# Design review: a nanobody against a bacterial nucleotidyltransferase domain

The starting design is a 121-residue nanobody that sits on an acidic patch of helices and loops on a bacterial polymerase beta nucleotidyltransferase domain-containing protein. All structures and binding effects described here come from computation, not experiment.

Target sequence: MNDAAIREYHARRDRELRQEREALRLEVLESAREAIRRSAPLFPAIRAVYLFGSLLKPERFRPDSDVDVAIDCDDIEVETPFCRKLEEALERDVDLRPRIGAVARAVEQGGELCHEREIPGP

Starting nanobody: QVQLVESGGRLVQTGGSLRLSCAASGDAFRGYIMGWFRQAPGKEREFVAAITWRKGRTYYADSVAGRFTISRDNAKNTVALQMNSLKPEDTAIYYCAAGLGARRIELYRYWGQGTQVTVSS

This is the structural model for those sequences.
């Protein structure tokens, strides 16, 4: 097999892998939005939930990427059960962090608000 | 370049136990969800169990929950399936797989050749 044929084989394989990863990224992103929308209201202490990181960046979601979630929450004990509910829905690891420090800056640079607690009416 | 090699399949009696092992070679093991699937004669390949890379969260088909346990050793690049309380309906070729989704077979890119498990009544 000549060098040109070897290069074309690898190039085709690489394009196919990128396309598959990108399709997965978009599916996971939509599923994450839905999981947050359904699950966050079950926890009244949650004020807001954001997605950020590689999930939101075209072609950057890789096999070892977590789903990165940032949270504004009045009760730290809610973080673990909410994270587990998301992991059950998404069938993959979720990295849930308070939106402070570096996480707050990352959300500011490229995050997506997915849930915001309604302020109760009178 | 990624190879998955299953071992441990054999004939056992109903109620018995069996441990399957899967050795992965190459660098594609890192980051992947590892799963076990099975295929009985004349049936489609079906999900059995999966385990995530970083947190090690596990997922099981309802038919095996409570009887089977998946584990992984990322330092040794191995995945195991401990099968207890075996039933004749567990008879199948068991496949180790690596991929990007837990239960969804279409998201698994790398597959072993399979190991036969036969459960006699």

Numbering runs sequentially along each chain rather than following an antibody scheme. The nanobody's CDR2 presents Arg54, Lys55 and Arg57 to the target's Asp66, Glu87 and Glu88. CDR3 meets the target's Glu91 and Arg92 and reaches helical Glu20, Leu24 and Glu27, while CDR1 rests on the target's Pro63. Each trial mutates the baseline, the best nanobody so far.

## Trial 1: Lys55→Ala

Lys55 in CDR2 forms a salt bridge with the target's Glu87, lies against Asp93, and hydrogen-bonds to Asp93 and the Val94 backbone. With alanine, predicted binding is far weaker, and no reliable complex emerges. A methyl group offers neither charge nor reach, which probably deprives the loop of an anchor.

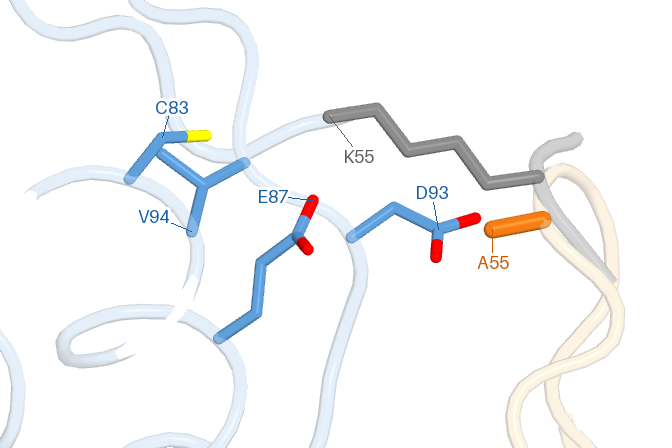
Lys55→Ala beside target Glu87, Asp93 and Val94, with the old side chain gray, the new one orange and target residues blue. In every panel, a dashed line is a polar contact in that particular model; the text counts only contacts that most of the models share.

## Trial 2: Tyr32→Pro and Lys55→Ile

Tyr32 in CDR1 rests on the target's Pro63, and Lys55 pairs with Glu87. This variant ranks far lower, with no dependable binding position. Isoleucine cannot replace the lysine's charge, and proline may distort CDR1, but their effects cannot be separated.

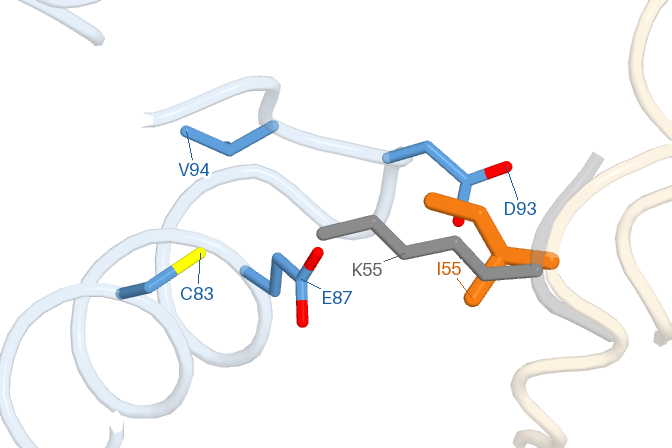
Lys55→Ile, laid onto the earlier design's pose, near target Glu87, Asp93 and Val94.

## Trial 3: Leu100→Ile and Arg103→Gly

In CDR3, Leu100 contacts the target's Leu24 and Pro63 and hydrogen-bonds through its backbone to Arg92. Arg103 forms a salt bridge with the target's Glu91. Predicted binding is much weaker, and the nanobody's placement becomes uncertain. Isoleucine's branching may fit poorly, or glycine may leave Glu91 without a side-chain partner.

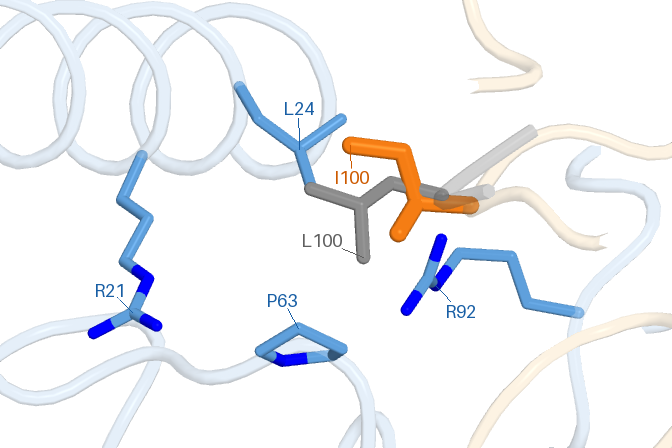
Leu100→Ile among target Leu24, Pro63 and Arg92.

## Trial 4: Ala102→Gly and Arg103→Ser

Ala102 and Arg103 both lie against the target's Glu91, the arginine also pairing with its charge. The variant ranks higher and becomes the baseline. Gly102 only grazes Glu91, but Ser103 hydrogen-bonds to it through both backbone and side chain, a close fit that may outweigh the lost salt bridge. CDR2 contacts shift too: Tyr59 settles against the target's Glu87 and loses its bond to the Arg92 backbone, while Arg57 lets go of Glu88. This trial alone cannot credit either mutation.

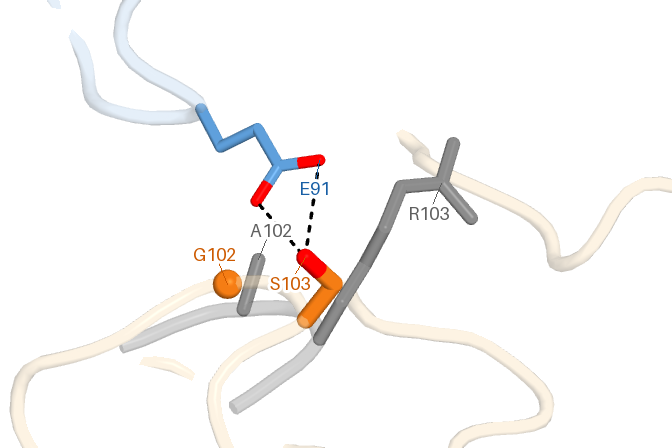
Ala102→Gly and Arg103→Ser beside target Glu91.

## Trial 5: Tyr59→Arg and Ser103→Phe

Tyr59 in CDR2 lies across the target's Glu87 and Glu91 and hydrogen-bonds to the Glu87 backbone, while Ser103 holds Glu91. The pair of mutations ranks far lower and yields no trustworthy pose. Both sit by Glu91, and phenylalanine cannot supply serine's side-chain hydrogen bond, so recognition of that glutamate probably suffers.

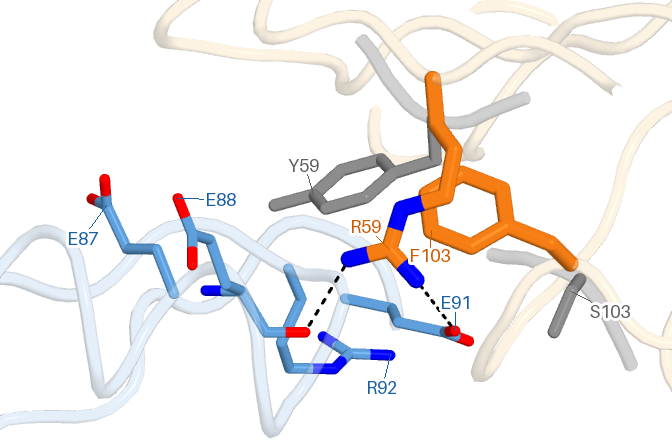
Tyr59→Arg and Ser103→Phe around target Glu87, Glu88 and Glu91.

## Trial 6: Arg57→Trp

Arg57 in CDR2 forms a salt bridge with the target's Glu87 but sits close to the like charge of Arg84. Tryptophan makes predicted binding weaker. Its ring lies against Arg84 and Glu87 and hydrogen-bonds to the latter, while Tyr59 loses some contact with Glu87. The salt bridge appears to be worth more than relief from the repulsion.

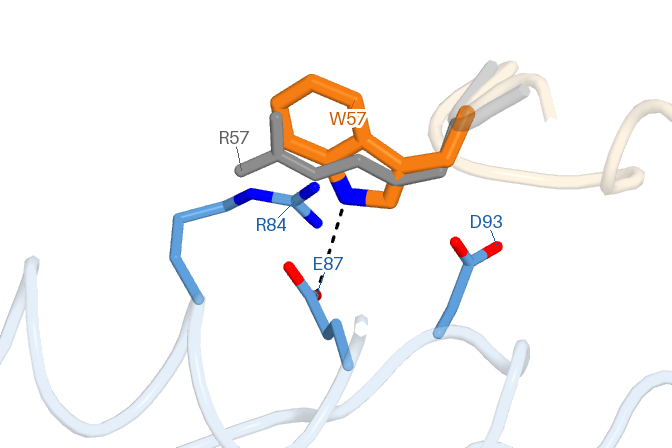
Arg57→Trp near target Arg84 and Glu87.

## Trial 7: Ser103→Asn

Ser103 bonds to the target's Glu91 through its hydroxyl and its backbone. With asparagine, the design ranks far lower and has no well-defined docking position. An amide can also donate hydrogen bonds, so polarity alone seems insufficient, and the donor's exact placement probably matters.

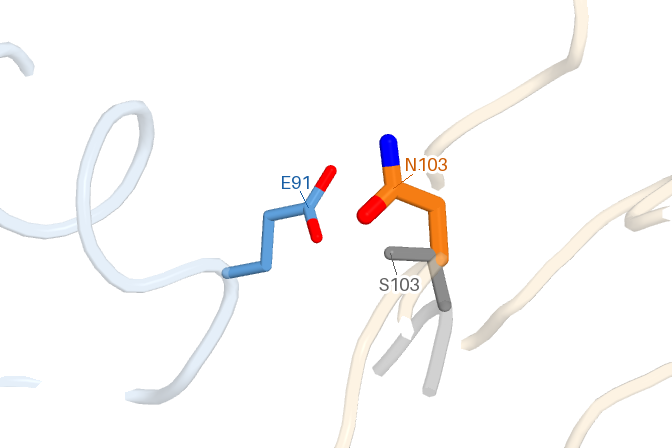
Ser103→Asn beside target Glu91.

## Trial 8: Tyr59→Arg

Tyr59 spans the target's Glu87 and Glu91 and bonds to the Glu87 backbone. Predicted binding is weaker with arginine. Arg59 gains a salt bridge with Glu91 and bonds to the Glu88 backbone, but gives up Glu87. The ring's fit seems more useful here than an added charge. The loss is milder than in trial 5, suggesting that Phe103 did further harm there.

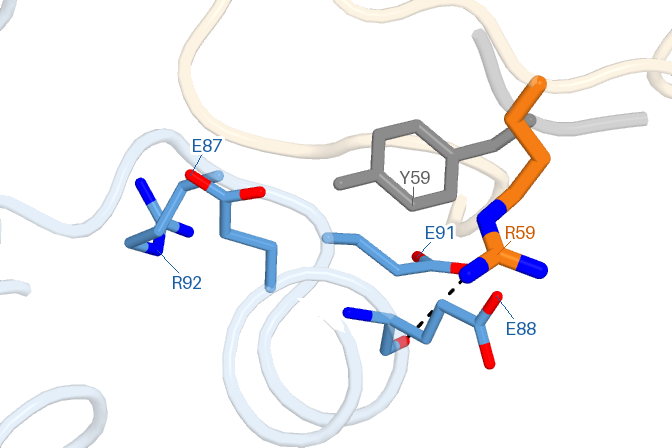
Tyr59→Arg among target Glu87, Glu88 and Glu91.

## Trial 9: Leu100→Tyr and Gly101→Val

Leu100 sits against the target's Leu24 and Pro63, with a backbone bond to Arg92, which Gly101 just brushes. Predicted binding is stronger, and both mutations enter the baseline. Tyr100 keeps the leucine's contacts, and Val101 lightly meets the target's Val28, Leu90 and Glu91. Gly102 gains a backbone-to-backbone hydrogen bond with Glu91, and Arg54 bonds to the target's Asp64 backbone. The larger side chains may fill this partly hydrophobic surface better and steady CDR3, though neither is tested alone.

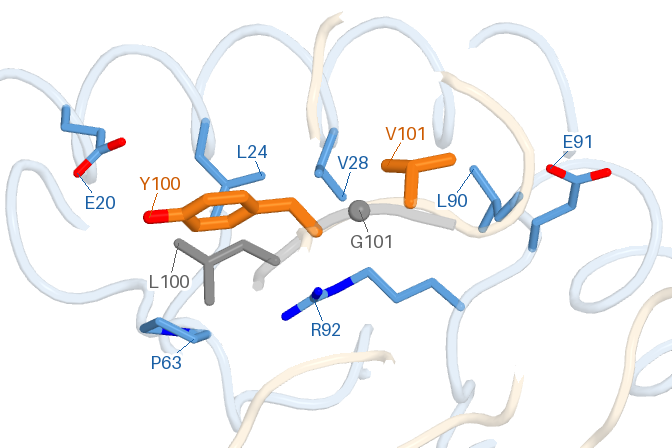
Leu100→Tyr and Gly101→Val near target Leu24, Val28, Pro63, Leu90, Glu91 and Arg92.

## Trial 10: Gly31→Tyr

Gly31 in CDR1 makes a backbone-to-backbone hydrogen bond with the target's Asp64. The tyrosine variant ranks far lower. Its side chain leans on Asp64, but the hydrogen bond is gone. Glycine probably permits a close approach or backbone shape that a bulky residue prevents.

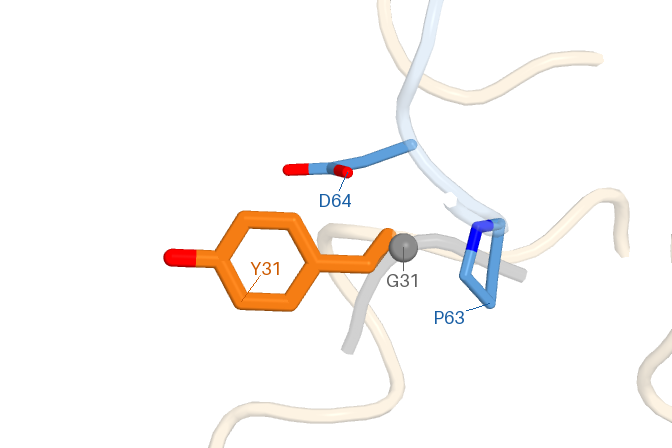
Gly31→Tyr near target Pro63 and Asp64.

## Trial 11: Asp27→Trp and Ser103→Asn

The nanobody's Asp27 in CDR1 has no lasting target contact, whereas Ser103 bonds to the target's Glu91. Predicted binding falls to a much weaker level. Trp27 makes no lasting contact either, and Asn103 keeps the backbone bond to Glu91 but loses the side-chain one. New contacts, including Arg104 with the target's Ser31 and Leu107 with its Glu27, do not compensate. Trial 7 makes asparagine the likelier cause, although tryptophan may contribute.

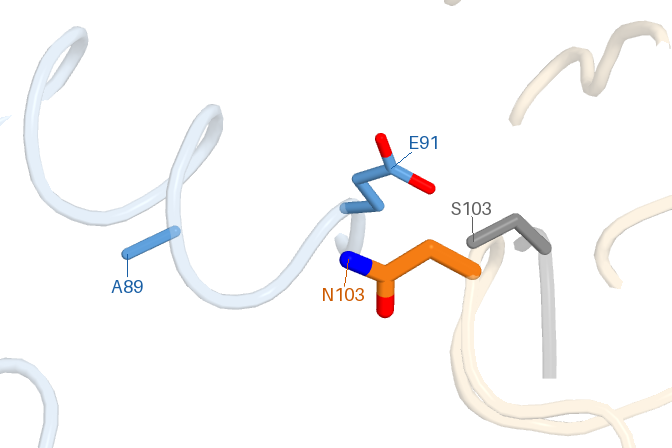
Ser103→Asn near target Ala89 and Glu91.

## Trial 12: Arg57→Phe

Arg57 still pairs with the target's Glu87, next to Arg84. Phenylalanine ranks lower. It lies against both residues but offers no polar bond. As with tryptophan, aromatic contact apparently cannot make up for the salt bridge.

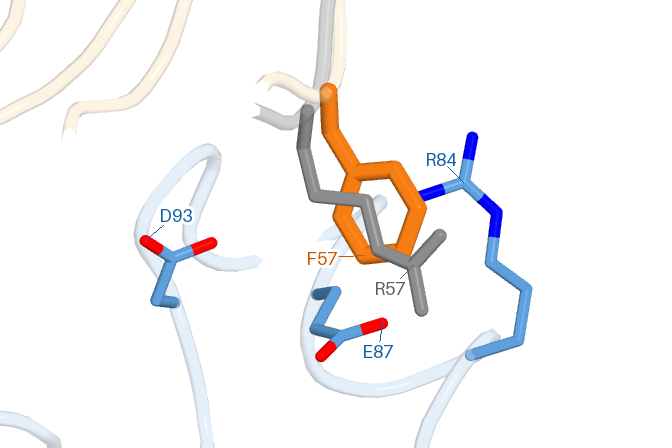
Arg57→Phe near target Arg84 and Glu87.

## Trial 13: Lys55→Gln and Arg109→Lys

Lys55 engages the target's Glu87, Asp93 and Val94, while Arg109 in CDR3 lies against Glu20 and forms a salt bridge with it. The result is weaker predicted binding. Gln55 preserves the contacts with Asp93 and Val94 but loses the Glu87 salt bridge. Lys109 keeps its charge pair with less surface contact. Either loss could matter. Glutamine's reach and hydrogen bonding may explain why this complex holds its pose when the alanine and isoleucine variants do not.

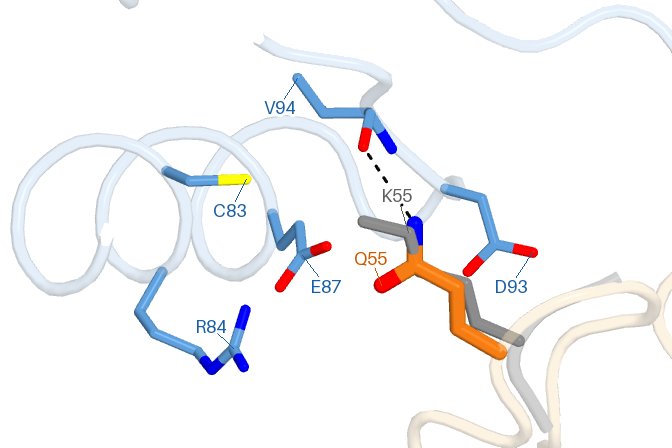
Lys55→Gln near target Glu87, Asp93 and Val94.

## Trial 14: Gly102→Ala

Gly102 meets the target's Glu91 through a backbone-to-backbone hydrogen bond. Restoring the original alanine ranks higher and gives a new baseline. The bond remains, the methyl group rests on Glu91, and Arg57 regains close contact with the target's Glu87. Alanine probably adds a snug fit and stiffens the loop. This also suggests that Ser103 drove the gain in trial 4, although the neighboring residues have since changed.

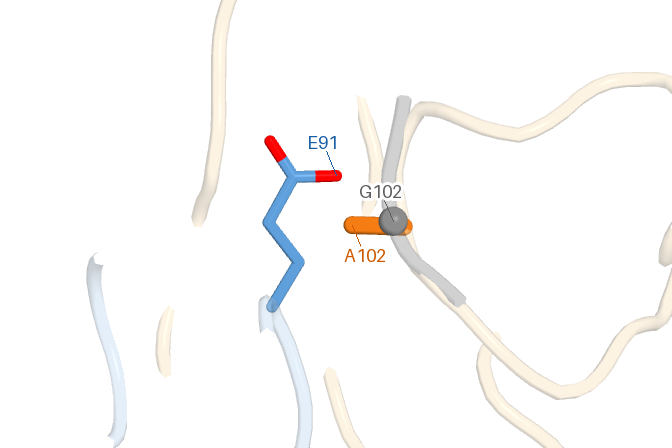
Gly102→Ala beside target Glu91.

## Trial 15: Tyr32→Gly and Arg109→Gln

Tyr32 covers the target's Pro63, and Arg109 pairs with Glu20. Predicted binding is far weaker. Gly32 only skims Pro63 and Asp64, and Gln109 makes a hydrogen bond to Glu20 in place of the salt bridge. Losing both ring contact and charge pairing plausibly explains the drop, but each mutation's share is unknown.

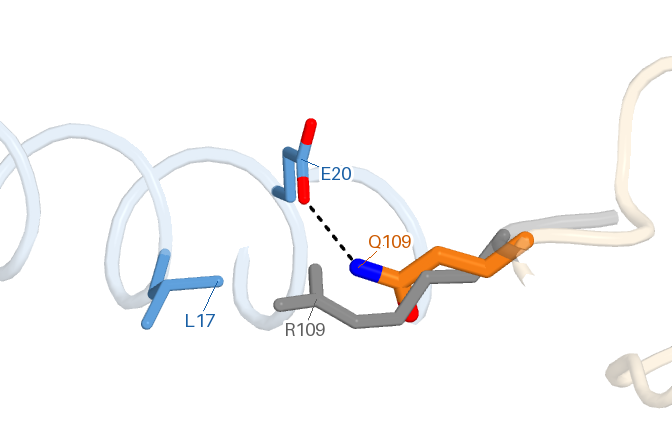
Arg109→Gln near target Leu17 and Glu20.

## Trial 16: Thr52→Arg and Arg109→Tyr

Thr52 in CDR2 nestles against the target's Asp93 and hydrogen-bonds to it, while Arg109 holds Glu20. The variant ranks far lower, without a credible bound pose. Arginine may be too large for threonine's place, close to the target's Arg92, and tyrosine cannot form the Glu20 salt bridge. Either could be responsible.

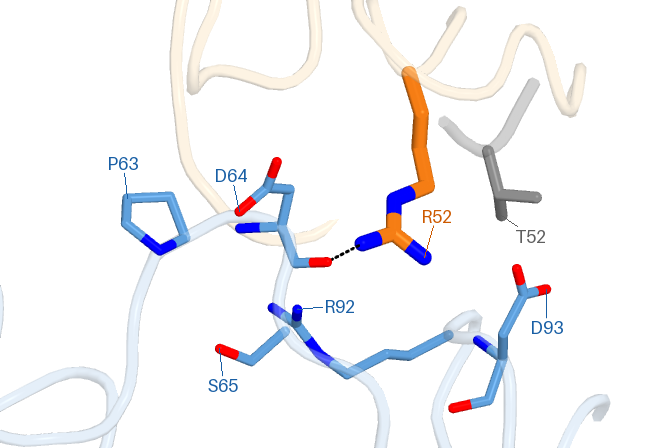
Thr52→Arg near target Asp64, Arg92 and Asp93.

## The final design

The best design is the baseline from trial 14, which differs from the start by Leu100→Tyr, Gly101→Val and Arg103→Ser. It ranks far higher than the starting nanobody, and its interface is predicted with confidence.

Final nanobody: QVQLVESGGRLVQTGGSLRLSCAASGDAFRGYIMGWFRQAPGKEREFVAAITWRKGRTYYADSVAGRFTISRDNAKNTVALQMNSLKPEDTAIYYCAAGYVASRIELYRYWGQGTQVTVSS

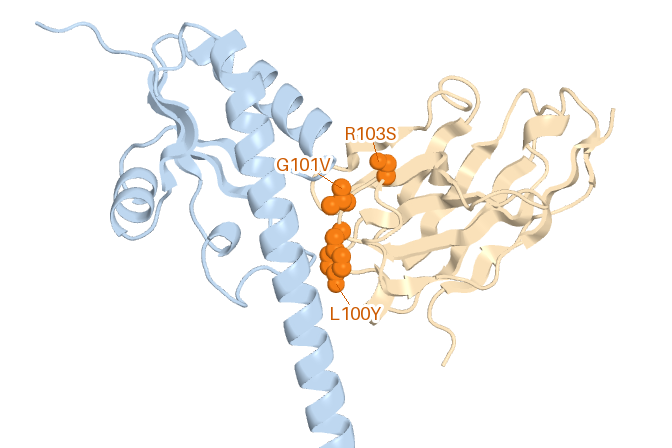
The final complex, with the target pale blue, the nanobody pale orange and side chains that differ from the start as orange spheres.

## What this target wants

The predictions favor positive charges on the nanobody at Lys55 and Arg57, both facing the target's Glu87. Arg109 opposite Glu20 also looks worth keeping, though it changes only alongside other mutations. Arg54 and Arg104 pair with the target's Asp66 and Glu27 but remain untested.

Around the target's Glu91, the predictions favor precise fit over added charge: Tyr59's ring, Ala102's methyl group and Ser103's hydroxyl. The nanobody's Tyr100 and Val101 together suit the more hydrophobic surface by the target's Leu24 and Pro63. Gly31 preserves the backbone bond to the target's Asp64, and paired mutations tentatively support keeping Tyr32 on Pro63 and a small polar Thr52 on Asp93.

The predictions argue against neutral residues at nanobody position 55, aromatics at 57, arginine at 59, bulk at 31, and asparagine or phenylalanine at 103.